Student: The target is the molybdopterin synthase sulfur carrier subunit from Acidobacteriota: MRVQVLFFGVLRDLVGRASETLELDEDATVADVLEHYQSRIPKIREMLPSLALSVNQHYSGPGAVLGNGDEVALLPPVSGGACR

The starting nanobody, numbered sequentially, is: QVKLEESGGGLVQAGGSLRLSCAASGRTFSIAKTGWFRQTPGKERELVAAIYPGLDFTHYADSVKGRFTISRDNAKSTVYLQMNSLKPEDTAVYYCAARLPGRIDKYWGPGTQVTVSS

Computed backbone of the complex, before any changes:
Amino acid sequence: MRVQVLFFGVLRDLVGRASETLELDEDATVADVLEHYQSRIPKIREMLPSLALSVNQHYSGPGAVLGNGDEVALLPPVSGGACR
Amino acid sequence: QVKLEESGGGLVQAGGSLRLSCAASGRTFSIAKTGWFRQTPGKERELVAAIYPGLDFTHYADSVKGRFTISRDNAKSTVYLQMNSLKPEDTAVYYCAARLPGRIDKYWGPGTQVTVSS
């Protein structure tokens, strides 16, 4: 299946783009997205505990199951603010 | 270059327990995502549990939460699935799978049958 991954803040700079399509197995979760980027860009590994995660604009955990066409956002920490 | 071999399957009465083992060969086991899948006839293979060593995270399907526990022993290169409070609907072929970081394709074991009698 294919999902769209959105990058914000410093992640956008580290990945070099605002978004990309990622091909995953049918049983993939948000954790599989995180594992992909930490292995590709080692500096992201240090940020993982502090990232907020969303699927289709709803906050999610790494165990959220993904479907084809889902949108996964990787949100670096911000002080105090909550956004959708 | 990862080879997986399941063991521990068999016949058990409802309410009983089984422990599946998945022995891995290869030097990358400590960093590989490893999980258990199951398949019943006429249905798609489904994820049961997964362990993500790089993320210090475990995941369970809703149907098995609180009954199944995934764990691993890096010294033995083995992943375990402890299955408690088994139900007839848990009857399936259970497959071990592993995926190296940064890859999408999985290595699969041959599978082990678990049958839960009512």

Tutor: All structures and binding outcomes here come from computation, not experiment.

Student: What does Pro101Gly do in the binder's CDR3?

Tutor: Predicted affinity is much higher, making this the current lead. Proline grazes target Glu35 and Ser39, glycine only Glu35. Elsewhere, binder Ala32 now meets target Glu35, and binder Lys33 gains a salt bridge with target Asp27. Removing the rigid proline may let the loops settle.

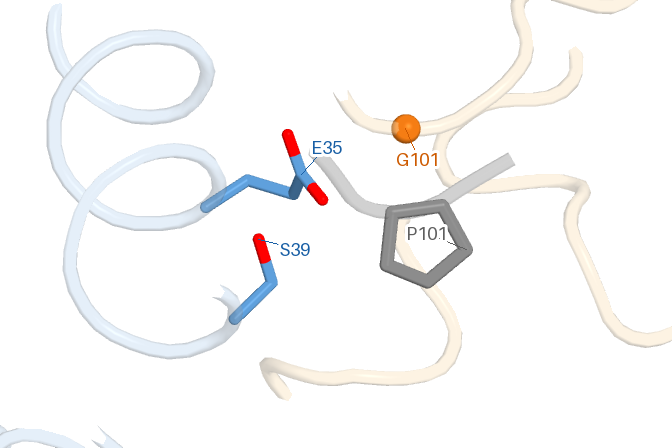
Pro101Gly near target Glu35 and Ser39, with the old side chain gray, the new orange and target residues blue. Here and below, any dashes link polar atoms that lie close in one sampled model; the discussion ignores those that don't recur across predictions.

Student: And Tyr52Phe/Gly101Lys?

Tutor: This candidate ranks better and becomes the current lead. In CDR2, Phe52 gives up hydrogen bonds to target Thr29 and Asp32, but still rests against Ala31 and Asp32 and adds Glu35. Binder Lys101 brushes target Glu35 and Ser39, and its charge may suit this acidic surface. Either edit could be responsible.

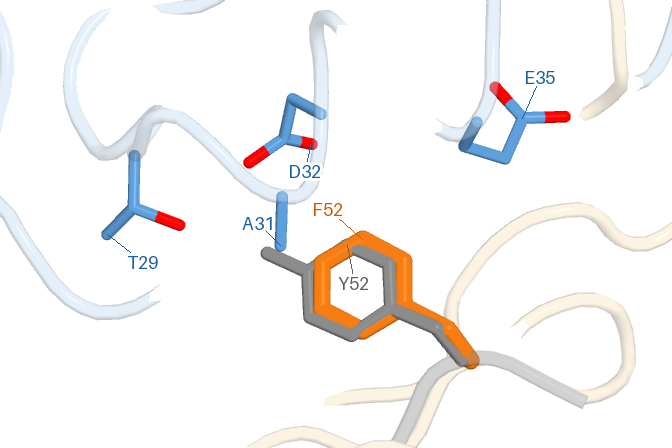
Tyr52Phe with target Thr29, Ala31, Asp32 and Glu35.

Student: What about Phe52Tyr/Gly54Asn?

Tutor: Predicted affinity is about unchanged, so neither edit is kept. Tyrosine retains the ring's contacts and adds a hydrogen bond to target Asp32, without evident benefit. Binder position 54 bonds to target Gln38 through its backbone either way.

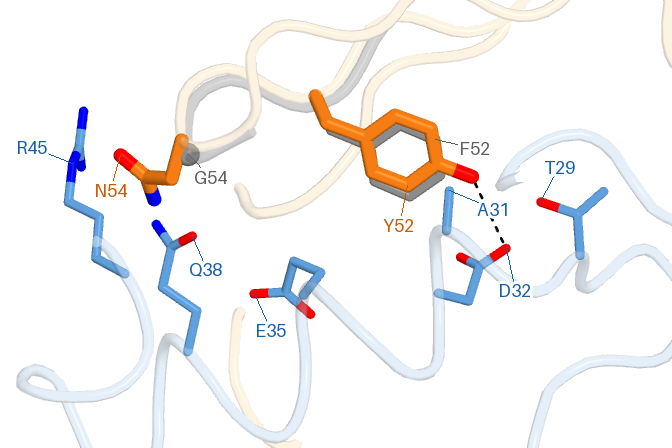
Phe52Tyr/Gly54Asn with target Ala31, Asp32, Glu35 and Gln38.

Student: How does Phe57Ser fare?

Tutor: It is predicted to impair binding. The CDR2 phenylalanine lies against target Ala31, Pro62 and Gly63, whereas serine makes no lasting contact. That nonpolar patch probably needs a large hydrophobic partner, so Phe57 stays.

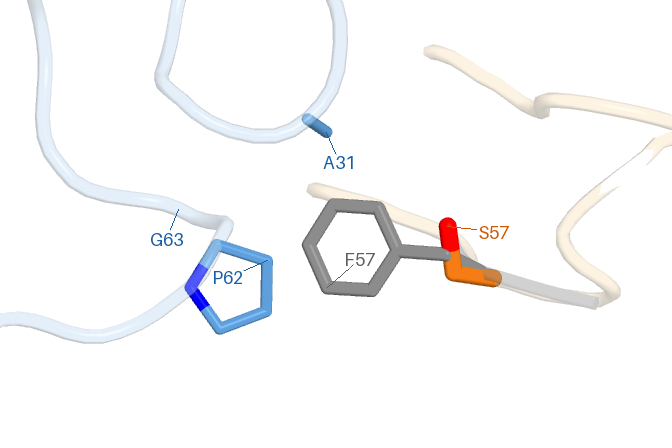
Phe57Ser with target Ala31, Pro62 and Gly63.

Student: Suppose we take Phe52Arg/Lys106Thr?

Tutor: It ranks far worse, and no reliable bound arrangement emerges. The edits remove a ring lying on the target's Ala31, Asp32 and Glu35, and a CDR3 lysine paired with its Asp25 and Asp27. Either loss could matter.

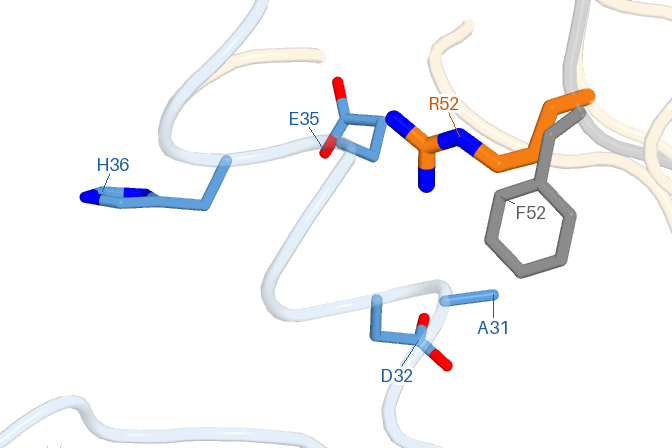
Phe52Arg, overlaid on the earlier design's pose, with target Ala31, Asp32, Glu35 and His36.

Student: What happens with Phe52Tyr/Pro53Leu?

Tutor: Predicted affinity decreases. Tyr52 hydrogen-bonds to target Thr29 and Asp32 but loses Glu35, while binder Leu47 reaches target Asp27. Neither residue at binder position 53 steadily touches the target. Proline might support CDR2's shape, though these contacts cannot establish that.

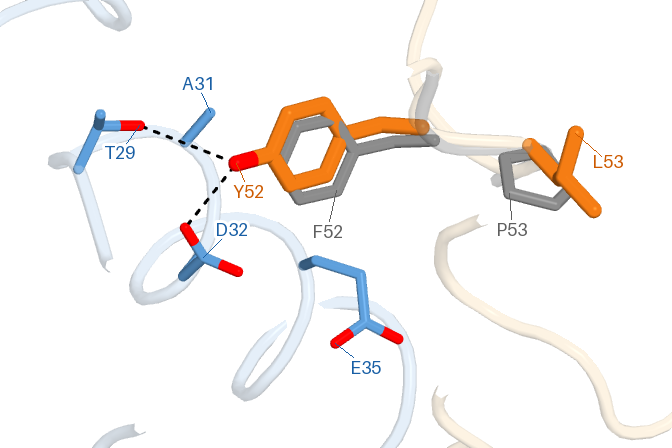
Phe52Tyr/Pro53Leu with target Thr29, Ala31, Asp32 and Glu35.

Student: And Gly54Asn alone?

Tutor: It ranks about level with the current lead and is not kept. The hydrogen bond to target Gln38 uses the binder's backbone, which asparagine supplies just as glycine does. With the earlier pair also neutral, tyrosine and phenylalanine look roughly interchangeable at binder position 52.

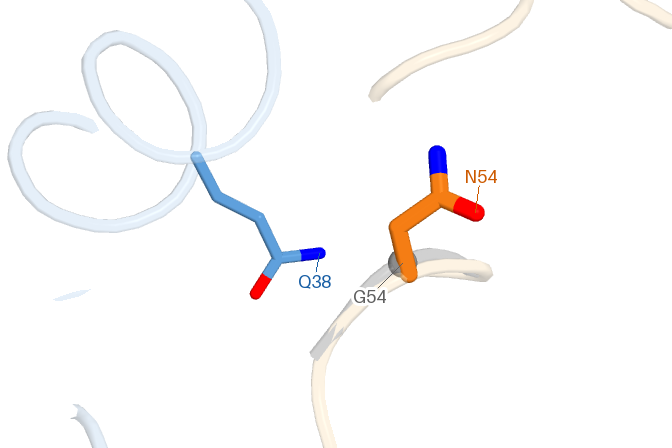
Gly54Asn with target Gln38.

Student: How about Leu55Tyr/Phe57Thr?

Tutor: This candidate greatly underperforms in silico, with no dependable placement on the target. In the current lead, Leu55 touches target Ala31, Leu34 and Glu35, next to Phe57's patch. Tyrosine may crowd that spot, or threonine may leave the patch uncovered.

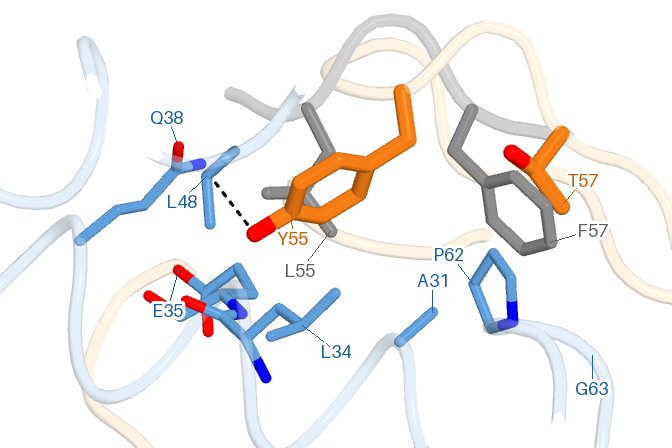
Leu55Tyr/Phe57Thr with target Ala31, Leu34, Glu35, Pro62 and Gly63.

Student: What comes of Phe52Tyr/Gly102Leu?

Tutor: Predicted affinity increases, and this becomes the current lead. Tyr52 keeps the ring's contacts and hydrogen-bonds to target Asp32. In CDR3, Leu102 settles against target Ser39 and Arg40, where glycine had no stable contact, and framework Leu47 meets target Asp27. Since the tyrosine swap looked neutral earlier, leucine's added surface is the likelier cause, though it is not tested alone.

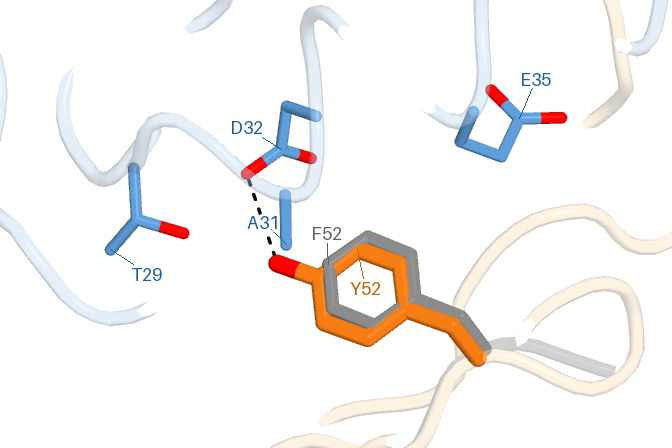
Phe52Tyr with target Thr29, Ala31, Asp32 and Glu35.

Student: What does Gly54Asn do in this background?

Tutor: Predicted affinity holds about steady. The backbone bond to target Gln38 persists, and the added side chain finds no partner. Gly54 stays.

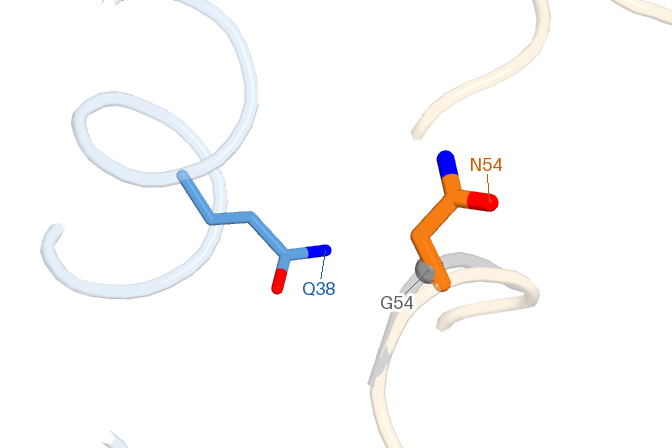
Gly54Asn beside target Gln38.

Student: And Arg99Tyr, in CDR3?

Tutor: It ranks worse. Arginine forms salt bridges with target Asp32 and Glu35; tyrosine instead touches and hydrogen-bonds to Asp25. Binder Leu55 gains target Leu34, but binder Lys33 and Phe37 lose target Asp27, and binder Gly54 loses target Gln38. The positive charge probably helps hold the wider interface in register.

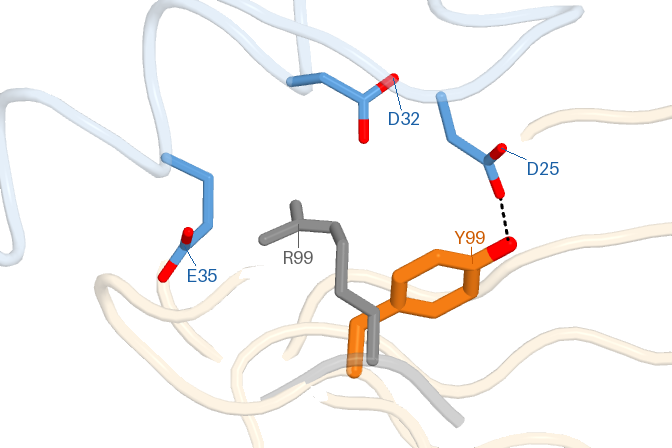
Arg99Tyr with target Asp25, Asp32 and Glu35.

Student: What about Pro53Leu/Leu102Ile?

Tutor: Predicted affinity is lower. Ile102 keeps target Ser39 and Arg40 and adds His36, while Leu53 remains without a steady partner. Binder Tyr52 loses target Glu35, as it did in the other Pro53Leu candidate. That suggests a disturbed CDR2, without clearing isoleucine.

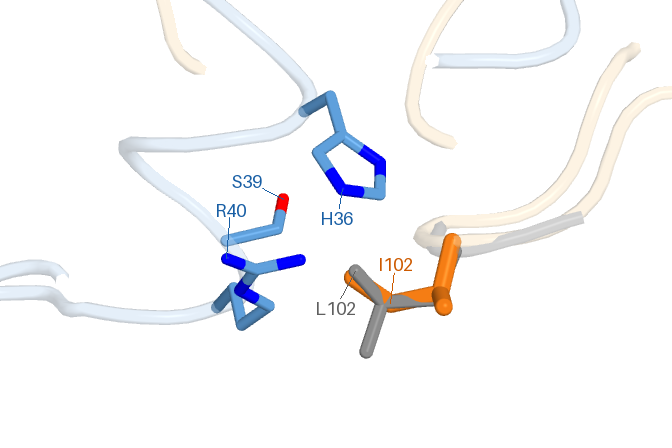
Leu102Ile with target His36, Ser39 and Arg40.

Student: How does Tyr52His/Phe57Tyr do?

Tutor: It is predicted to impair binding severely, and its position on the target is uncertain. Histidine may cover target Ala31, Asp32 and Glu35 less well, or the new tyrosine's hydroxyl may fit poorly near Pro62 and Gly63. Keeping both positions aromatic appears insufficient.

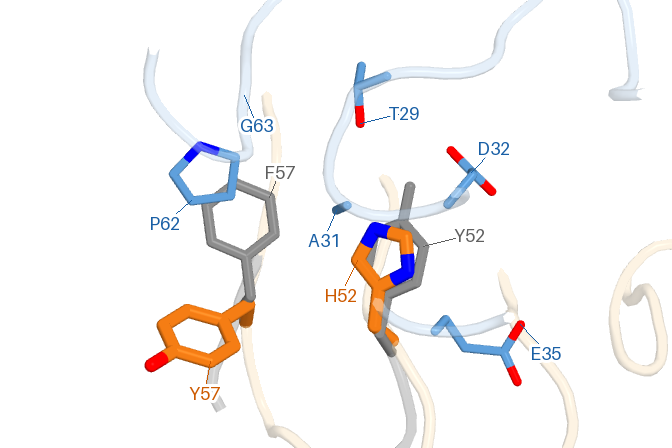
Tyr52His/Phe57Tyr, overlaid on the earlier design's pose, with target Ala31, Asp32, Glu35, Pro62 and Gly63.

Student: And Gly54Asn/Leu100Glu?

Tutor: The ranking is essentially unchanged, so neither is adopted. The backbone bond to target Gln38 survives. Neither leucine nor glutamate at binder position 100 steadily contacts the target, which may explain why a negative charge is tolerated there.

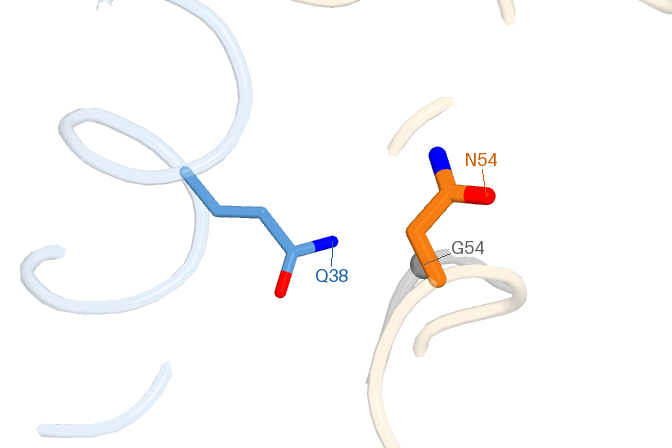
Gly54Asn next to target Gln38.

Student: What does Ala32His do in CDR1?

Tutor: Predicted affinity decreases sharply. Histidine touches target Glu35 as alanine does, but binder Tyr52 loses that residue and binder Arg99 loses its salt bridge to it. Binder Leu47 also leaves target Asp27. New contacts from binder Leu55 and Lys106 to target Leu34 and Asp25, respectively, do not compensate. The larger side chain probably crowds its neighbours.

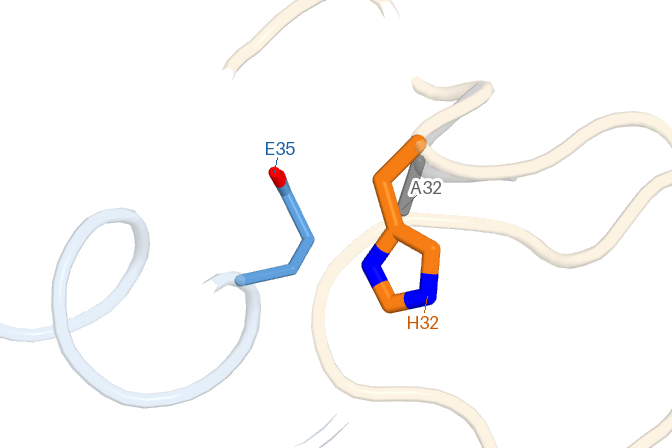
Ala32His with target Glu35.

Student: Suppose we take Leu55Ala/Phe57Ser?

Tutor: This candidate ranks far worse, yielding no trustworthy complex. Both edits shrink hydrophobic side chains around target Ala31. Phe57Ser alone cost less in an earlier lead, suggesting that Leu55 contributes too.

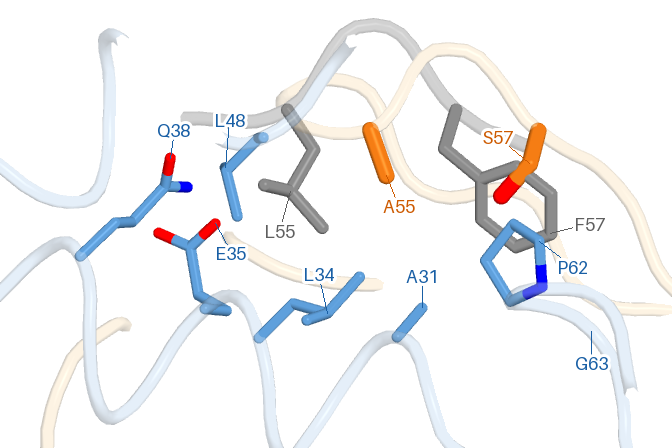
Leu55Ala/Phe57Ser with target Ala31, Glu35, Pro62 and Gly63.

Student: What about His59Pro/Leu102Arg?

Tutor: It underperforms in silico. Proline loses histidine's faint contacts with target Thr29 and Gly63. Arg102 drops target Ser39 and sits against Arg40, bringing like charges together. Binder Leu55 gains target Leu34, but binder Lys33 and Phe37 lose target Asp27, and Lys33 fits less closely against target Asp32. Repulsion is plausible, as is distortion from proline.

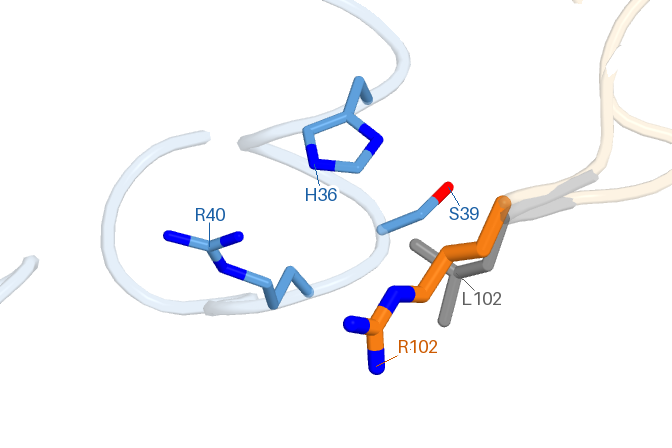
Leu102Arg with target His36, Ser39 and Arg40.

Student: Which design is best overall?

Tutor: The one carrying Pro101Lys/Gly102Leu, with Tyr52 restored. It ranks far better than the start and has a confidently predicted interface: QVKLEESGGGLVQAGGSLRLSCAASGRTFSIAKTGWFRQTPGKERELVAAIYPGLDFTHYADSVKGRFTISRDNAKSTVYLQMNSLKPEDTAVYYCAARLKLRIDKYWGPGTQVTVSS

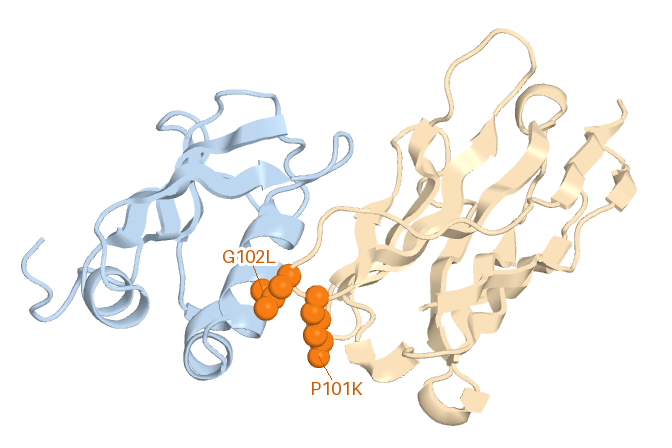
The final complex, with the target pale blue, the binder pale orange and side chains that differ from the start as orange spheres.

Student: So what does this target want from a binder?

Tutor: The predictions favor positive side chains facing its acidic residues: binder Lys33 for target Asp27 and Asp32, Arg99 for Asp32 and Glu35, and Lys106 for Asp25 and Asp27. Around target Ala31, they favor hydrophobic cover from CDR2: tyrosine or phenylalanine at 52, leucine at 55 and phenylalanine at 57. In CDR3, they favor glycine or lysine over proline at 101, and leucine at 102 against target Ser39 and Arg40. Binder positions 54 and 100 tolerate the edits tried.

They disfavor enlarging binder Ala32, shrinking Phe57 or giving up Arg99's charge. On weaker evidence from paired edits, they also disfavor replacing binder Pro53 or placing a positive charge against target Arg40.